# Designing a nanobody against an addiction module antidote protein

The target is an addiction module antidote protein from Campylobacterales, or possibly one domain of it.

Target sequence: MKEEFTKFNLEDYLITDELRKEYLNQVLADGDIEEFKRALFYIAKSKGIENVAKKANLNRESFYKMFKENSKPRFESIFKVVNALDIKLVYA

Starting nanobody, numbered sequentially rather than by an antibody scheme: QVQLQESGGGLVQPGGSLRLSCAASGDVSRINFMGWYRQSPGKQRELVATIGTSGNTFHVYSVKGRFTISRENAKNAWYLQMNSLKPEDTGVYYCHALLRRGGESWGQGTQVTVSS

A model of the two together, with the target as the first chain:
Amino acid sequence: MKEEFTKFNLEDYLITDELRKEYLNQVLADGDIEEFKRALFYIAKSKGIENVAKKANLNRESFYKMFKENSKPRFESIFKVVNALDIKLVYA
Amino acid sequence: QVQLQESGGGLVQPGGSLRLSCAASGDVSRINFMGWYRQSPGKQRELVATIGTSGNTFHVYSVKGRFTISRENAKNAWYLQMNSLKPEDTGVYYCHALLRRGGESWGQGTQVTVSS
Repeated sequence: MKEEFTKFNLEDYLITDELRKEYLNQVLADGDIEEFKRALFYIAKSKGIENVAKKANLNRESFYKMFKENSKPRFESIFKVVNALDIKLVYA
Repeated sequence: QVQLQESGGGLVQPGGSLRLSCAASGDVSRINFMGWYRQSPGKQRELVATIGTSGNTFHVYSVKGRFTISRENAKNAWYLQMNSLKPEDTGVYYCHALLRRGGESWGQGTQVTVSS
């Protein structure tokens, strides 16, 4: 019986850029904003949070605040992070 | 609810092959990414391979070139073709699914034993 959702299982699936892109596009199509934020955070963590935040022109504290549960970051900030991850999101 | 059932495990000699199958039932439209995990004696459960909804795959280094994950969307079925099996591949193999809008499902596991 499944009784809790664990973060380790998601990280196991977001290993290659092809899988990351596929997952993010799927979550976008589903309209699941909190899962989109969660997935972006784990992809950034796997690529190095400090490096990704720097490329997105965000300090470390601002980066973490973006991804807190129920945060409402500006779309501009999300867009900068997506670009910093080098992921091309396309409508399929 | 999504139910996963593995099959295809068994006893095989080193160098042999097995094909594991995972069949899904229930609310199958919720199934997103799928993966195979294994638990070797005395170790924690570990990832073996993953497959996305469009067929993109990842295999861990220890099985790359020997194992192949695949999916058959029309049948709601997933497979792990295991070739060139080694004693260190022995363990219980689990099918796992990530579900849309959160959640996950695990199969019951199927034993794979590679013994000379």

All structures and outcomes here are computed predictions, not experimental measurements.

1. What does Gly52→Lys do in the binder's CDR2, where the glycine only grazes target Leu19 and Glu22? Predicted binding is greatly reduced, and the starting design remains the current lead. The mutant cannot be placed reliably on the target. Glycine probably lets this loop lie close to the target helix, leaving no room for a long side chain.

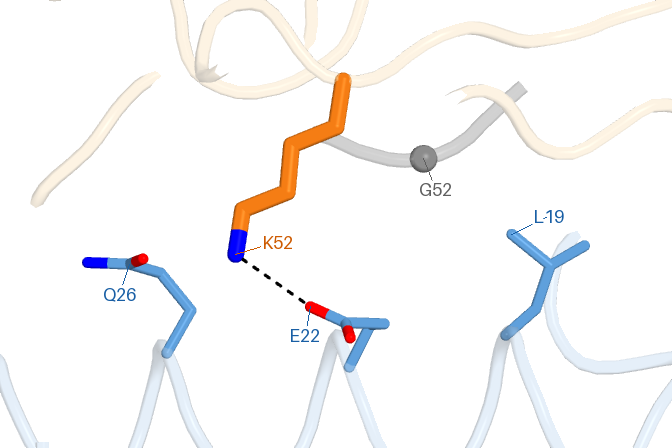
Gly52→Lys, with the old side chain in gray, the new one in orange, and target Leu19, Glu22 and Gln26 in blue. Here and below, any dashes link polar atoms that lie close in one sampled model; the text counts only contacts that most of the models share.

2. How does Asn32→Phe + Leu98→Val fare, given that Asn32 in CDR1 brushes target Tyr23 and Gln26, while Leu98 in CDR3 rests against target Tyr13 and Tyr23? It comes out behind in the prediction. Phe32 packs against Tyr23 and Gln26, but Val98 reaches only Tyr13, and some packing against target Asp12 and Glu22 disappears. Shortening the leucine may cost more than the ring adds, though neither change is tested alone.

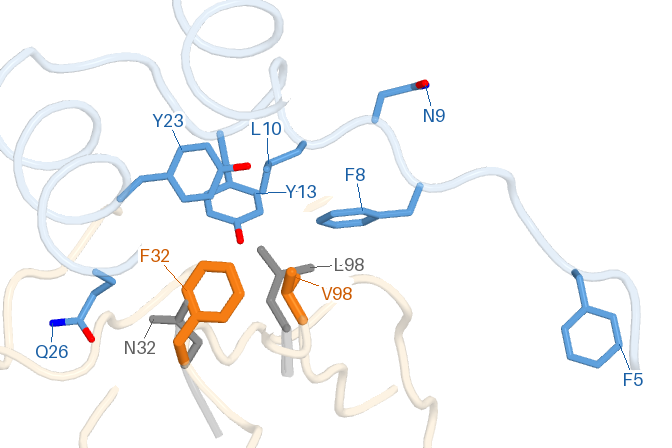
Asn32→Phe + Leu98→Val, with target residues including Tyr13, Tyr23 and Gln26.

3. Binder Phe33 sits among target Tyr13, Leu19, Glu22 and Tyr23, while binder Arg100 hydrogen-bonds to target Gln26 and forms a salt bridge with Asp30. What follows from Phe33→Leu + Arg100→Tyr? Predicted affinity is far lower, and no dependable complex emerges. Leucine may fill the ring's space poorly, and tyrosine cannot replace the positive charge.

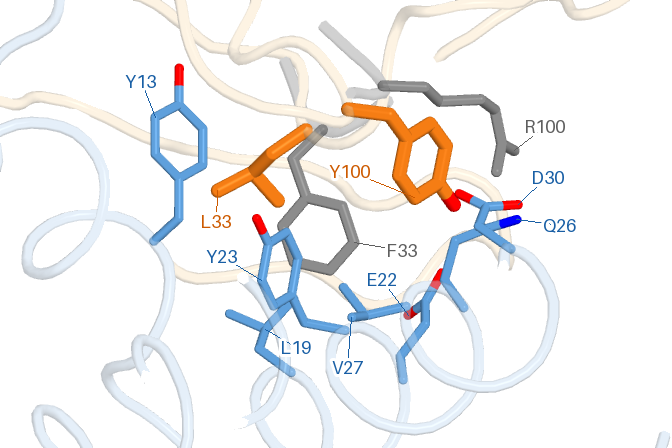
Phe33→Leu + Arg100→Tyr, laid onto the earlier design's pose near target Tyr13, Tyr23 and Asp30.

4. What about Arg100→Tyr + Gly103→Asp, which replaces the same partner of target Gln26 and Asp30, along with a CDR3 glycine that has no lasting contact? This pair is predicted to impair binding. Tyr100 touches and hydrogen-bonds to Asp30, but the salt bridge is gone, as is a backbone hydrogen bond between binder His96 and target Tyr13. Both changes make the loop more negative, which plausibly suits this acidic surface poorly.

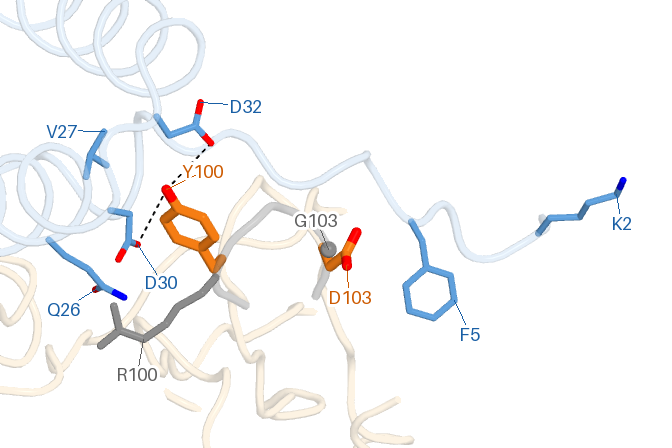
Arg100→Tyr + Gly103→Asp, with target residues including Phe5, Gln26 and Asp30.

5. In CDR3, Arg101 hydrogen-bonds to the backbone of target Asp30, and Glu104 skims target Phe5 and Thr6. What is the effect of Arg101→Ile + Glu104→Gln? Predicted binding is essentially unchanged, so neither is kept. Ile101 leans on Asp30, and Gln104 hydrogen-bonds to target Thr6 and Asn9, perhaps offsetting the lost bond.

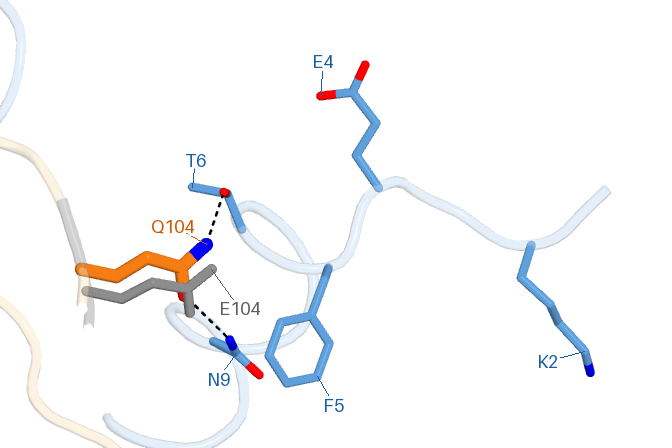
Glu104→Gln, with target residues including Phe5, Thr6 and Asn9.

6. What happens with Asn32→Arg, at the CDR1 position that only brushes target Tyr23 and Gln26? The mutant comes out ahead in the prediction and becomes the current lead. Arg32 lies along target Tyr23, Gln26 and Val27, hydrogen-bonds to Gln26, and forms salt bridges with Asp30 and Glu35. Binder Arg101 also gains a backbone hydrogen bond to Glu35. Arginine seems to fit because its long stem packs against the helix while its charged tip reaches two carboxylates.

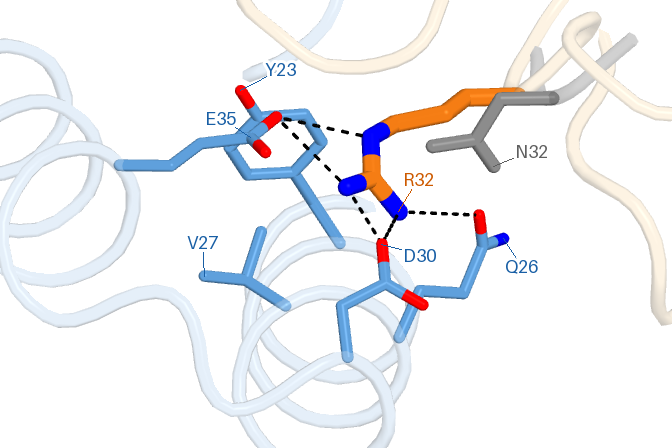
Asn32→Arg, with target Tyr23, Gln26, Val27, Asp30 and Glu35.

7. Thr53 in CDR2 makes a backbone hydrogen bond to target Glu22 and a side-chain one to target Gln26. How does Thr53→Ala compare with the current lead? Predicted affinity is about the same, and threonine stays. Alanine keeps only the backbone bond, suggesting that the hydroxyl adds little.

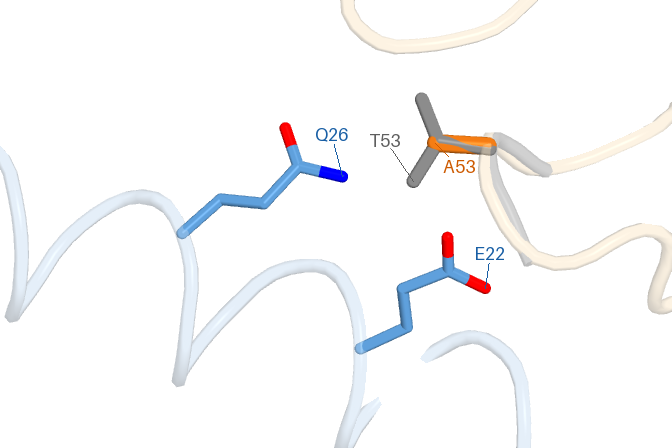
Thr53→Ala, with target Glu22 and Gln26.

8. What does Asn56→Lys do, where the CDR2 asparagine lies against target Glu18 and Leu19 and hydrogen-bonds to Glu22? It is expected to reduce affinity and is dropped. Lys56 touches only Glu18 and forms no salt bridge, while binder Phe58 loses contact with target Thr16. Despite the nearby acids, a short polar group apparently fits here better than a long, flexible cation.

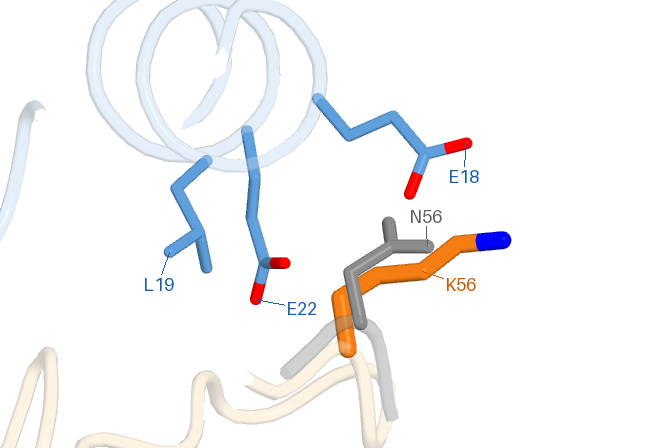
Asn56→Lys, with target Glu18, Leu19 and Glu22.

9. Gly102 in CDR3 makes only glancing contact with target Glu35 and Arg38. How does Gly102→Glu turn out? Predicted binding is improved, and Glu102 joins Arg32 in the current lead. The glutamate packs against target Leu10, Arg38 and Tyr42 and forms a salt bridge with Arg38. These gains seem to outweigh any repulsion from target Glu35 close by.

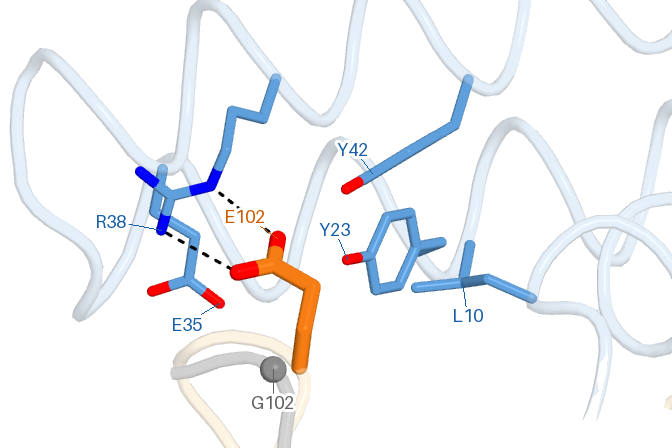
Gly102→Glu, with target residues including Leu10, Glu35, Arg38 and Tyr42.

10. What comes of Gly52→Arg, at the glycine that grazes target Leu19 and Glu22? The mutant falls far behind in the prediction and has no trustworthy bound arrangement. As with lysine, crowding is the likely cause, although only long, positive replacements have been tried here.

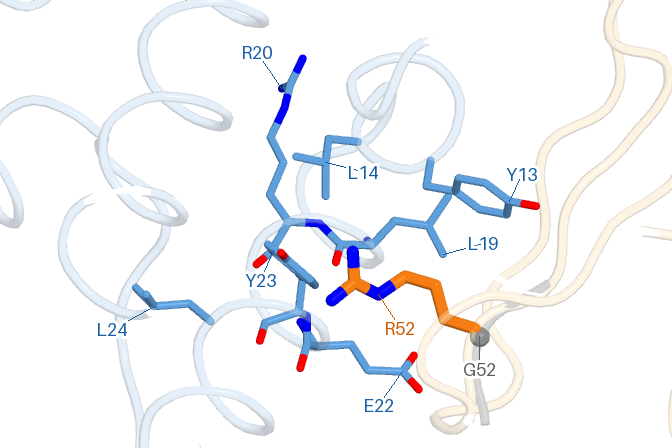
Gly52→Arg, laid onto the earlier design's pose near target Leu19, Glu22 and Tyr23.

11. In the current lead, the side chain of Thr53 hydrogen-bonds to both Glu22 and Gln26 of the target. What does Thr53→Ala do in this setting? The two designs come out about level in the prediction, and the change is not kept. Both side-chain bonds vanish while the backbone bond to Glu22 survives. Such polar contacts may be worth little more than the bonds to water they replace.

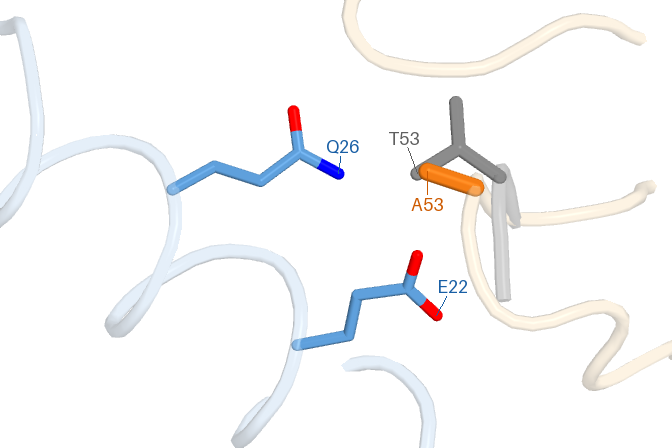
Thr53→Ala beside target Glu22 and Gln26.

12. How does Asn56→Thr + Glu104→Asp fare, with Asn56 contacting target Glu18, Leu19 and Glu22, and Glu104 now resting on target Phe8? It is expected to enhance affinity, and both changes enter the current lead. Thr56 retains the asparagine's contacts and adds packing and a backbone hydrogen bond with Glu22, while binder Phe58 settles against target Thr16 and Leu19. Asp104 stays on Phe8. A snugger CDR2 is a plausible explanation, but the credit cannot be assigned to either change alone.

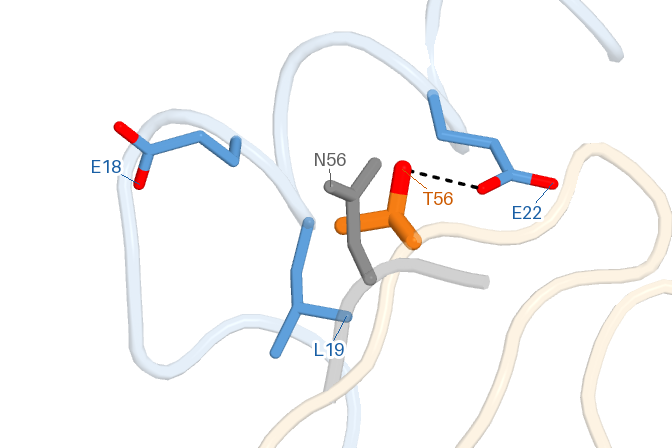
Asn56→Thr, with target Glu18, Leu19 and Glu22.

13. Ile31 in CDR1 hardly reaches target Gln26, whereas binder Glu102 engages target Leu10, Arg38 and Tyr42. What results from Ile31→Asp + Glu102→Gln? Predicted affinity is much lower, so the current lead stands. Gln102 holds no stable contact, Asp31 remains peripheral, and binder Arg32 loses its hydrogen bonds to Gln26. The charge at position 102 may anchor the loop to Arg38, though Asp31 could also be unsettling CDR1.

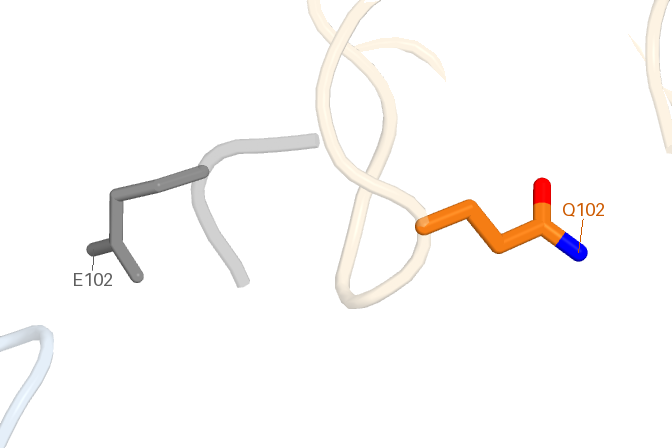
Glu102→Gln, with the old binder laid onto the new pose and no target residue near enough to draw.

14. What is the effect of Arg32→Lys + Thr50→Trp, where Arg32 spans target Tyr23, Gln26, Val27, Asp30 and Glu35, and Thr50 in CDR2 abuts target Tyr13? The pair is predicted to impair binding severely. With no reliable placement, there are no new contacts to explain why. Tryptophan may be too bulky beside Tyr13, and lysine may not reproduce arginine's spread of hydrogen bonds.

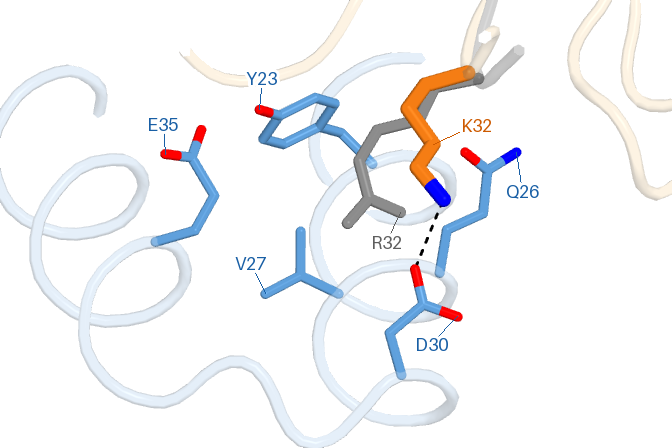
Arg32→Lys, with target Tyr23, Gln26, Val27, Asp30 and Glu35.

15. With Thr56 now nearby, binder Thr53 has its backbone bond to target Glu22 and a side-chain bond to Gln26. How does Thr53→Ala compare here? Predicted binding is again practically unchanged, and threonine is retained. The backbone bond persists, supporting the idea that this side chain is dispensable.

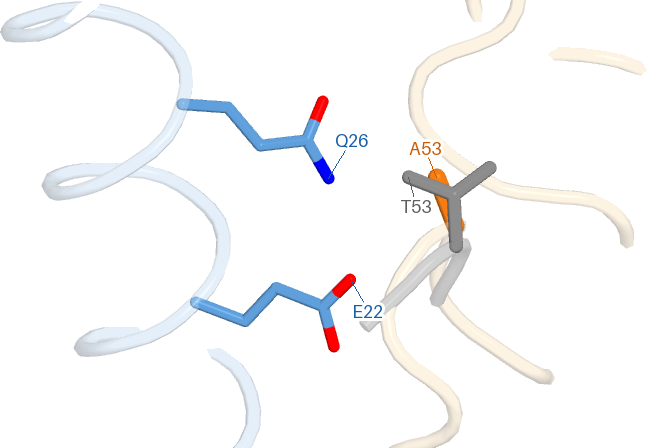
Thr53→Ala, shown next to target Glu22 and Gln26.

16. What does Phe58→Tyr + Gly103→Arg do, when Phe58 in CDR2 covers target Ile15, Thr16 and Leu19, and Gly103 just brushes target Phe8? Predicted affinity hardly moves, and neither change is adopted. Tyr58 covers the same three residues, and Arg103 finds no consistent partner. Either aromatic ring appears to serve this patch.

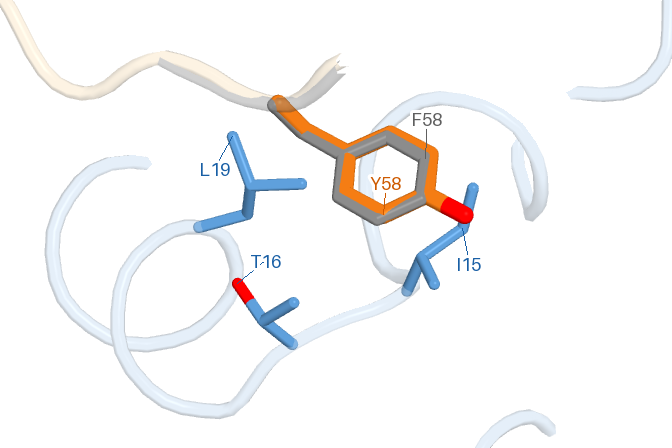
Phe58→Tyr, with target Ile15, Thr16 and Leu19.

17. Binder Ser54 hydrogen-bonds to target Glu22 through both backbone and side chain, next to Thr53 with its bonds to target Glu22 and Gln26. What follows from Thr53→Ala + Ser54→Glu? The prediction is roughly a tie, leaving the current lead in place. The side-chain bonds go and Glu54 brings a like charge near Glu22, yet both backbone bonds hold, and binder Trp106 gains contact with target Thr6. This turn probably grips mainly through its backbone.

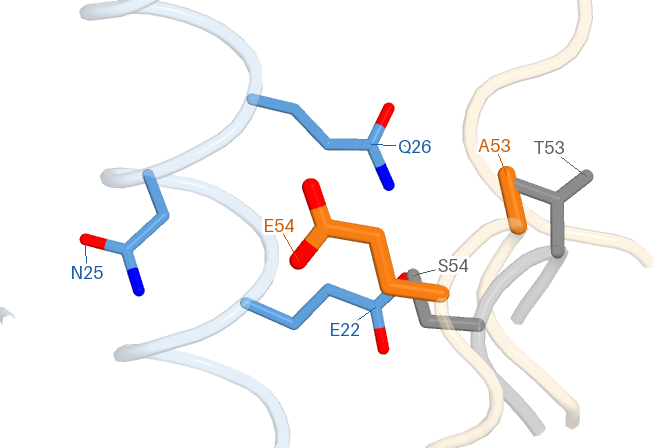
Thr53→Ala + Ser54→Glu, with target Glu22, Asn25 and Gln26.

18. How does Phe33→Gln + Arg100→Tyr turn out, replacing the ring among target Tyr13, Leu19, Glu22 and Tyr23 and the salt bridge to target Asp30? Predicted binding is sharply reduced, and no credible complex is found. Polar glutamine probably suits this largely hydrophobic site poorly. Arg100→Tyr cost less in mutant 4, which kept Phe33, pointing to the ring's importance without isolating it.

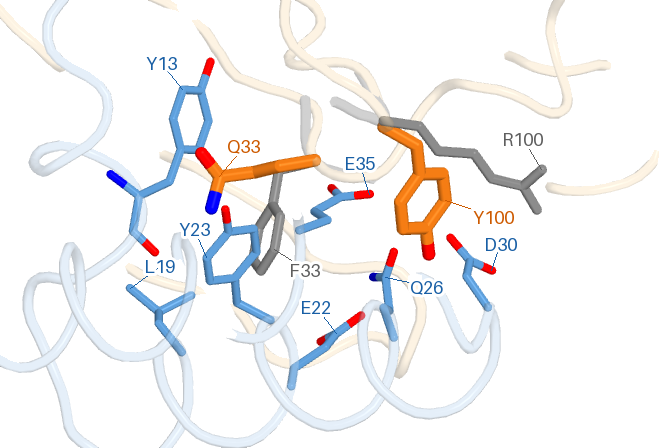
Phe33→Gln + Arg100→Tyr, laid onto the earlier design's pose near target Tyr13, Leu19, Tyr23 and Asp30.

The best design overall is mutant 12, which carries Asn32→Arg + Asn56→Thr + Gly102→Glu + Glu104→Asp. It comes out far ahead of the starting nanobody in the prediction, and its interface is modelled with confidence.

Final sequence: QVQLQESGGGLVQPGGSLRLSCAASGDVSRIRFMGWYRQSPGKQRELVATIGTSGTTFHVYSVKGRFTISRENAKNAWYLQMNSLKPEDTGVYYCHALLRREGDSWGQGTQVTVSS

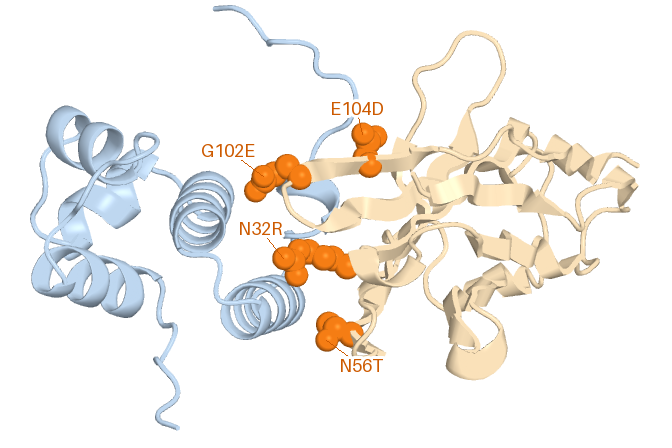
The whole final complex, with the target in pale blue, the binder in pale orange and the side chains that differ from the start as orange spheres.

For this target, the predictions favor a binder with a hydrophobic center flanked by well-placed charges. Binder Phe33, Thr50, His96 and Leu98 gather around target Tyr13, and phenylalanine or tyrosine at binder position 58 covers target Ile15 and Leu19. The clearest gains, each shown by a single change, are arginine at 32, reaching target Asp30 and Glu35, and glutamate at 102, pairing with target Arg38. Binder Arg100 also seems worth keeping opposite Asp30.

Around target Glu22, the predictions favor a compact CDR2, with glycine at 52 and a short polar residue such as threonine at 56. Binder positions 53 and 54 are more tolerant, probably because their backbone makes the important bonds. The changes to avoid are long, positive side chains at 52 and lysine at 56. On the weaker evidence of paired changes, the predictions also disfavor removing the ring at 33, adding bulk at 50, shortening 98, or neutralizing 100 or 102.